Designing a nanobody against a DUF2958 domain-containing protein

This site mixes acidic side chains with aromatic and aliphatic ones. A binder has to cover the greasy surfaces without stranding a charge, using loops that can actually adopt the shape required.

The target is a DUF2958 domain-containing protein, or possibly one domain of it: MQLITDEIRRQLPPLYTTENTSDPVAWVKYFTPDSSWTWYAAEFDGQDTFFGLVQGLEEELGYFSLAELQQARGPSGLPIERDLHFQPTPLSQLRQRIRT

The starting nanobody is: DVQLVESGGGLVQPGGSLRLSCAYSGSTYRIFRMDWYRQAPGKERELVAGIIRKAAGFADSTNYADSVKGRFTISRDSAKNTVYLQMNSLKPEDTAVYYCNAIVRYNSNDVDYWGQGTQVTVSS

Computed backbone of the complex, before any changes:
């Protein structure tokens, strides 16, 4: 499955662009079909480096690599997939941590 | 901005161990890489070890100067906003001021932030 397309490259703003945005938008979702890991990308450098929200054992903001996503395999040997039904969504709506 | 504070330095005998800590604060989620450098009197500052968080769920990527491979280990605890340098089998040539460095990545360039340094002295 193709994780990056020309359309996605056009939608994702450059790295650091959303630093002053109170609630950045995630444009693409990647996930493991055989486990519970999810990556939501909000920024991309056009080549390899994403910035966004990562959900797995814990949830955190940070950088992650296109090449590593392409090479990764889950516990049953399945590759990471792109959610083809994902709609652009503010990061605040995607966070799993309890808010008070 | 990113602020860095090193600690854990001191005097140790050859063959001994120390663990350095680097507490970081500010725009911490924009830190792309953390490095340890050292500078001995009269010498240039040199890279000792570096750490980059890979995609979540994968081990961090680390690199080491040849002179410290197998003796030093860099690690991070993101819950504590701290990077560590575990230094084992210390030698007199490891004597230096050790500096923490954080790199924030922008699309066109990286920006460095530095701590104040912590002294490590390895002496009989």

Residues are numbered sequentially along each chain, not by an antibody scheme. All structures and binding outcomes here are computed, not measured. Every swap is in the nanobody, and each design is compared with the parent sequence, meaning the best one so far.

Q: Is the G57A design predicted to hold onto the target as well as the start?

A: No, it holds on less well. G57 in CDR2 only grazes target W37, and with alanine the model finds no reliable placement. So slight a contact does not explain the loss.

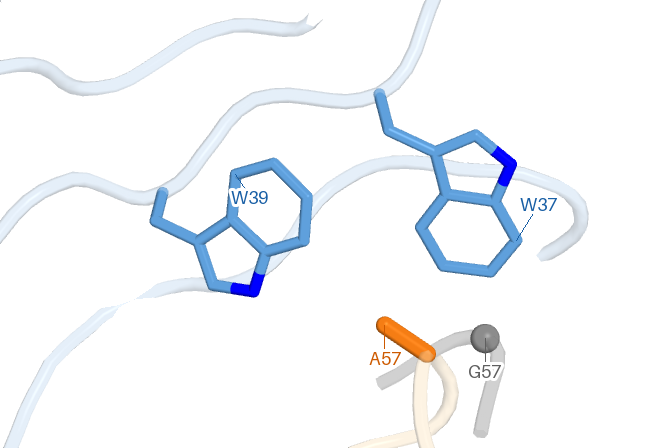
G57A near target W37 and W39, with the old side chain gray, the new one orange and target residues blue. The close-ups each come from a single predicted structure, whose polar contacts are dashed; the description keeps to bonds found in a majority of the models.

Q: Is predicted binding tighter or looser after R105L and N107V?

A: Much looser. In CDR3, R105 rests against target L15 and Y63, with a backbone hydrogen bond to Y63. N107 touches target P14 and D45 and hydrogen-bonds to the L15 backbone. The greasier pair yields no dependable pose, perhaps because this edge favors polar groups.

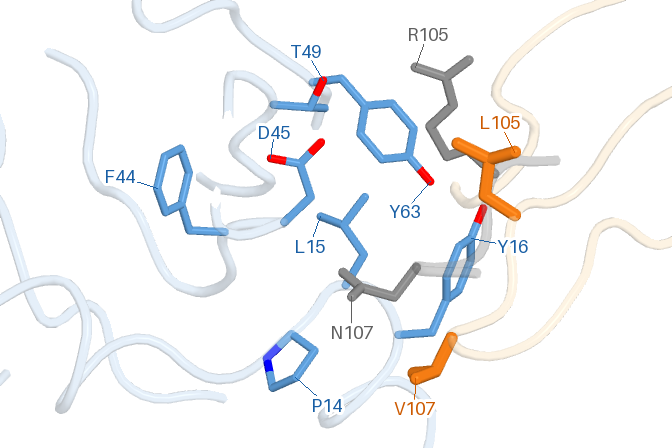
R105L and N107V near target P14, L15, D45 and Y63.

Q: Is the design with Y29E, R30V, G57L and Y106Q predicted to be the better binder?

A: No, far worse, and its position is uncertain. In CDR1, Y29 hydrogen-bonds to target E19, while R30 forms salt bridges with target E19 and E43. Removing a positive charge and adding a negative one here is plausibly costly, though G57L and the loss of the Y106 ring from target Y16 may contribute.

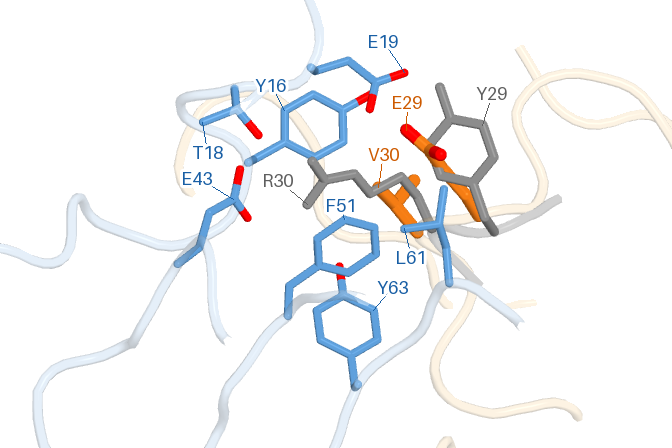
R30V and Y29E laid onto the earlier pose, near target E19, E43 and F51.

Q: Does predicted binding rise after R30E, R53Y, A56P and Y106F?

A: No, it falls sharply, and no clear pose emerges. R30E probably faces repulsion from the target glutamates that arginine pairs with. Proline could also constrain CDR2 where A56 meets target W37, so no single swap can be blamed.

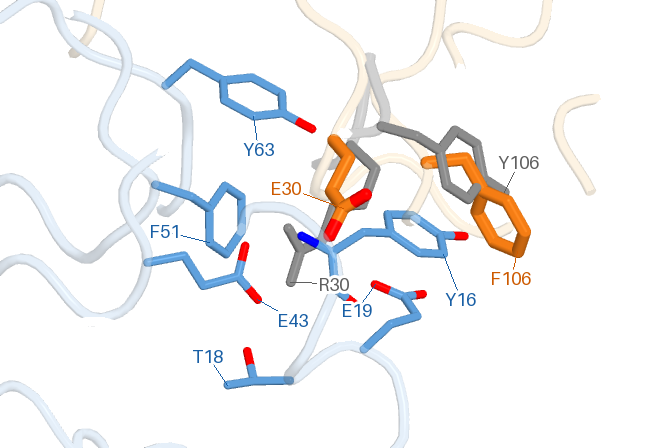
R30E and Y106F laid onto the earlier pose, near target Y16, E19 and E43.

Q: With R30V and K54R, is the nanobody expected to keep its grip?

A: No, it holds on far less well and cannot be placed with confidence. K54R retains the charge that pairs with target E68, whereas valine can supply neither R30's salt bridges nor its hydrogen bond to target T18. R30V is therefore the likelier cause.

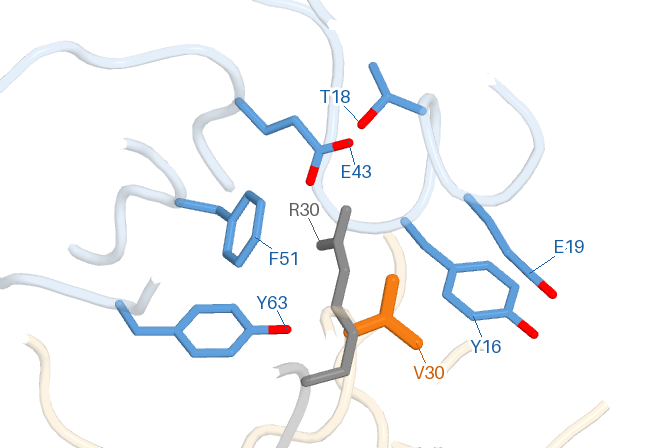
R30V near target T18, E19 and E43.

Q: Does R53Q make modeled binding tighter or looser?

A: Looser, with no trustworthy pose. R53 in CDR2 merely brushes target E60 and L61, but its charge may attract the glutamate even without close contact.

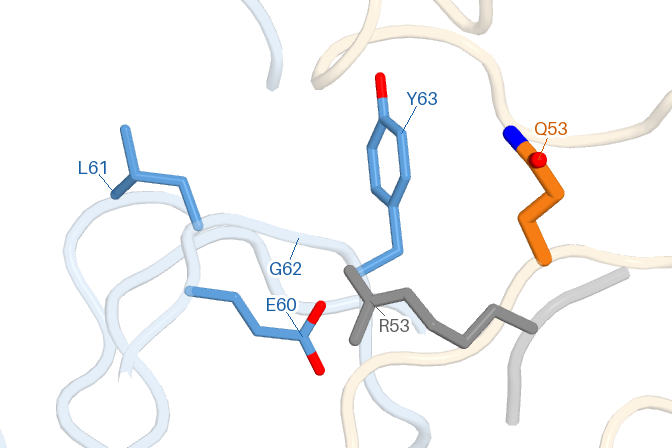
R53Q near target E60 and L61.

Q: Is G57M predicted to make a better binder?

A: No, a worse one. Methionine could in principle reach further over target W37 than glycine, but the model settles on no arrangement. This loop may have trouble accommodating a side chain here.

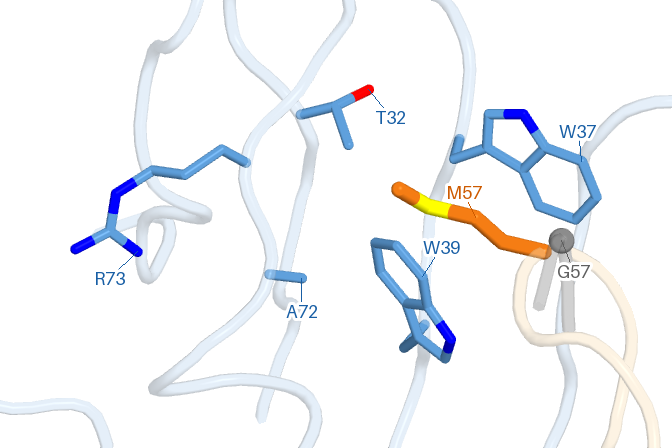
G57M near target W37, W39 and A72.

Q: Does computed binding rise after A55L, A56G, G57M and Y106R?

A: Yes, greatly, and this design becomes the parent sequence. A55 has no steady contact, but L55 lies against target V54, E60 and G62 and makes a backbone hydrogen bond to target W39. M57 covers target W37, W39 and A72, while G56 makes only glancing contact. R106 trades tyrosine's contact with target Y16 for a salt bridge to target E19, which R30 gives up. Framework R76 also pairs with target E60.

Since G57M alone is unfavorable, context matters. Glycine at 56 may let the loop turn both greasy side chains toward the target, although no swap's share of the gain is isolated.

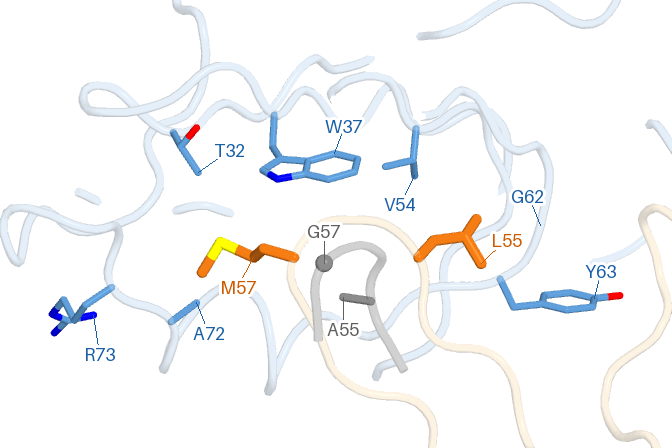
A55L and G57M near target W37, V54, G62 and A72.

Q: Is the design with R30H, L55F, F58Y and R106A predicted to hold on as well as the parent sequence?

A: No, far less well, and its pose is unresolved. It gives up the arginines that pair with target E43 and E19. It also adds bulk at 55, and a hydroxyl where F58 nestles among target W39, E68, L69 and A72. Any of these could hurt.

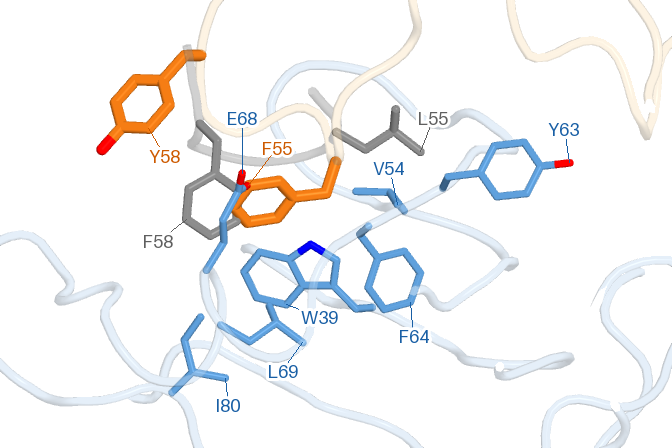
L55F and F58Y near target W39, V54, E68 and L69.

Q: Is binding expected to be tighter or looser after Y29S and F58W?

A: Tighter, and both swaps carry forward. S29 still touches target F51 and L61, and W58 has the same neighbors as phenylalanine. Binder S27 gains a hydrogen bond to target E19, and R30 takes that salt bridge back from R106. A smaller residue at 29 may let CDR1 settle, or the larger ring may cover more surface.

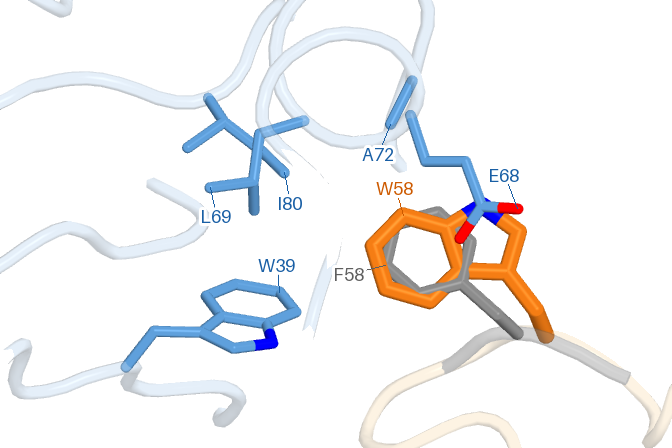
F58W near target W39, E68, L69 and A72.

Q: Is the N107K design predicted to be the better binder?

A: Yes, and it becomes the parent sequence. N107 now only skims target P14, L15 and Y16, whereas K107 lies against Y16 and makes a backbone hydrogen bond to target E19. Its long, positive side chain plausibly suits an aromatic ring beside an acid. The gain comes even though S27 and R30 lose their polar links to E19.

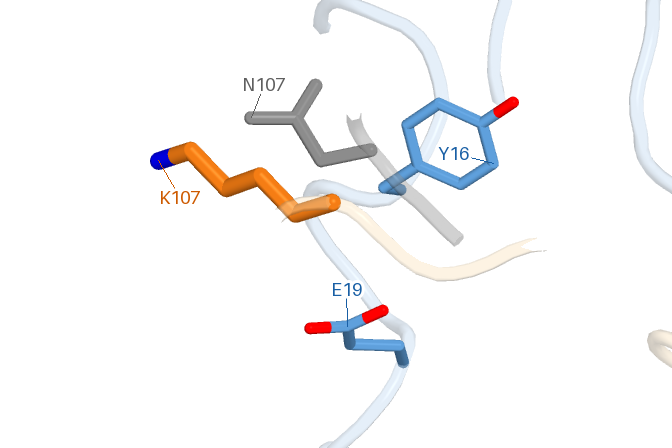
N107K near target Y16 and E19, with the old binder laid onto the new pose.

Q: Does predicted binding rise after S29A, R30N, R53Y and K107V?

A: No, it drops steeply, leaving no credible pose. R53 by now pairs with target E60 and hydrogen-bonds to the target L61 backbone, while R30 pairs with target E43. Stripping these charges and that of K107 likely removes much of the attraction to this acidic face.

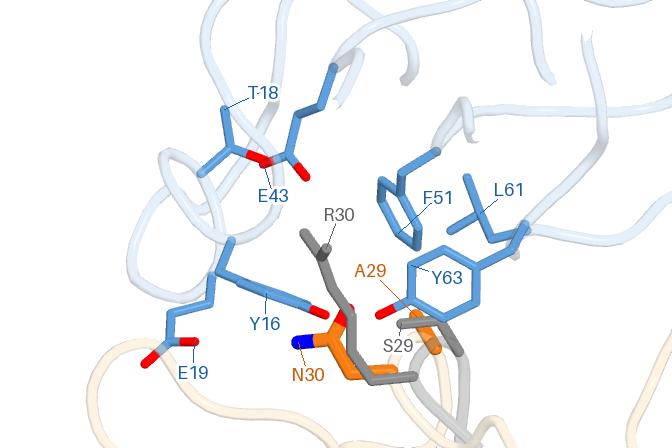
R30N and S29A near target T18, E43, F51 and L61.

Q: Is the G56F design expected to hold on as well as before?

A: No, far less well. Where glycine hardly touches the target, F56 reaches target W39, L69, A72 and I80. But W58 loses W39 and L69, and M57 loses I80. The new ring seems to displace its neighbors from surface they already cover.

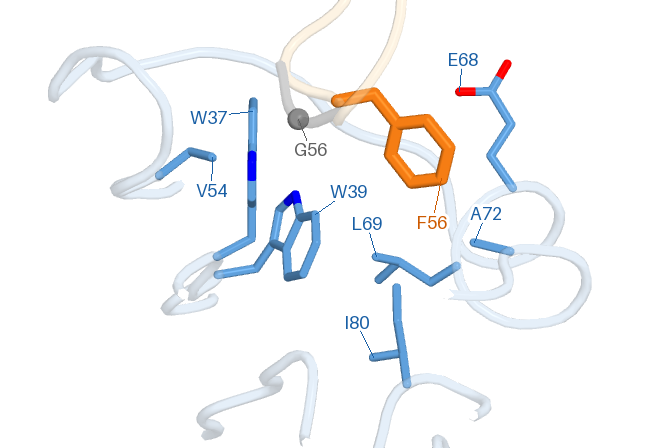
G56F near target W39, L69, A72 and I80.

Q: Is modeled binding tighter or looser after G56N?

A: Looser. N56 meets target F64 and E68 and hydrogen-bonds to the target S65 backbone. Meanwhile K54 stops packing on target E68, M57 leaves target I80, and W58 leaves target W39. As with phenylalanine, a side chain here appears to disturb the loop's fit.

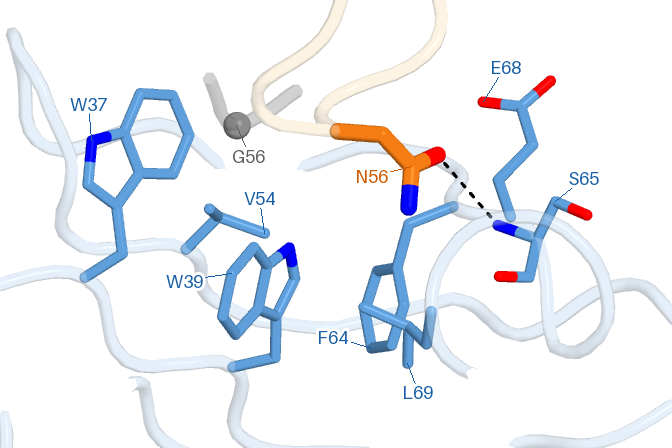
G56N near target F64, S65 and E68.

Q: Are R30Y and L55Q predicted to give a better binder?

A: No, a far worse one that the model cannot position reliably. Tyrosine cannot replace R30's salt bridge to target E43, and glutamine puts a polar amide where leucine covers target V54 and G62. Either or both may be responsible.

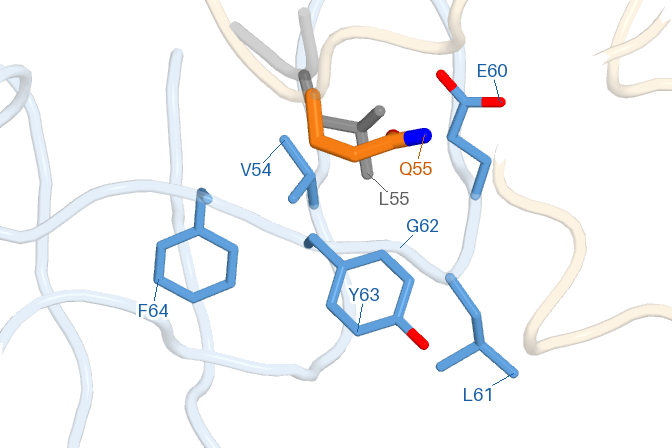
L55Q near target V54, E60 and G62.

Q: Does computed binding rise after M57W and K107M?

A: No, it falls. W57 keeps target W37 and W39 and exchanges I80 for T32 and A72, while W58 loses target L69. M107 touches target P14 instead of Y16 and E19. Crowding in CDR2 or the missing charge could explain the result.

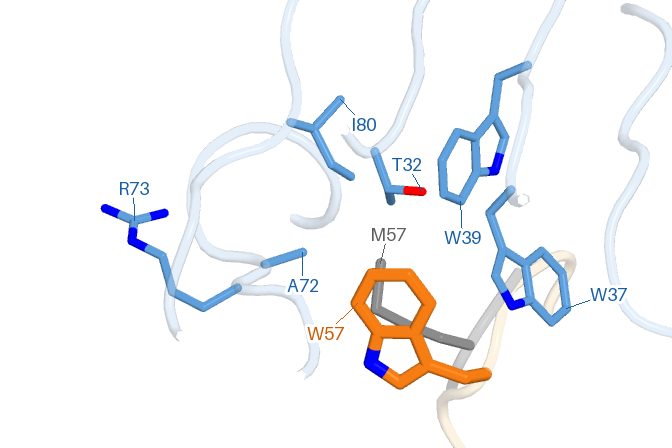
M57W near target T32, W37, W39 and A72.

Q: With W58F and N109G, is the nanobody predicted to hold on as well as before?

A: Yes, about as well, so the parent sequence stays. F58 meets the same target W39, E68, L69 and A72, and CDR3 position 109 has no lasting contact either way. This suggests that either ring serves at 58.

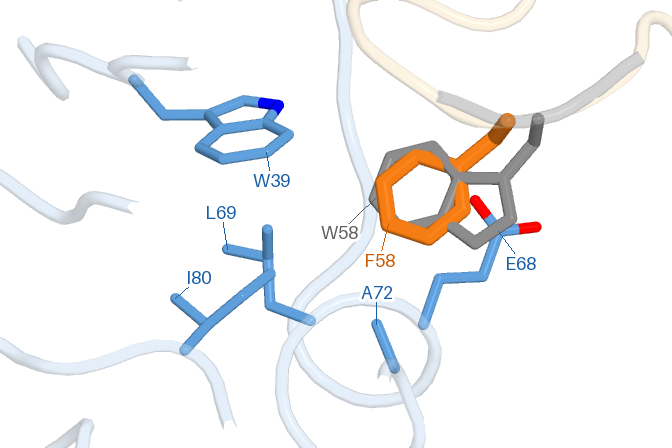
W58F near target W39, E68, L69 and A72.

The best design carries Y29S, A55L, A56G, G57M, F58W, Y106R and N107K. It has a confidently modeled interface and is predicted to bind far better than the start: DVQLVESGGGLVQPGGSLRLSCAYSGSTSRIFRMDWYRQAPGKERELVAGIIRKLGMWADSTNYADSVKGRFTISRDSAKNTVYLQMNSLKPEDTAVYYCNAIVRRKSNDVDYWGQGTQVTVSS

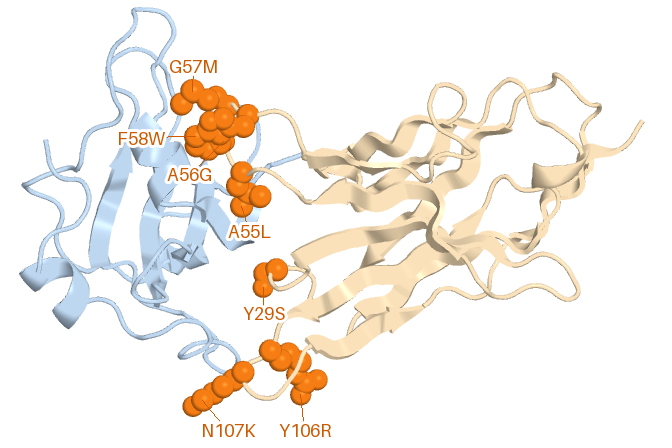
The final complex, with the target pale blue, the binder pale orange and side chains that differ from the start as orange spheres.

The predictions favor a greasy CDR2 tip: leucine at 55 against target V54 and G62, methionine at 57 over target W37, W39 and I80, and phenylalanine or tryptophan at 58 beside target W39, L69 and A72. Glycine at 56 appears to make that arrangement possible.

Around it, they favor positive side chains facing the target's acids: binder R30 to E43, R53 and R76 to E60, and K54 to E68. Binder R105 and K107 rest on target Y16, and serine suffices at 29. They argue against replacing R30 or R53, although R30 is only ever changed alongside other swaps, and against adding side chains at 56 whose new contacts come at their neighbors' expense.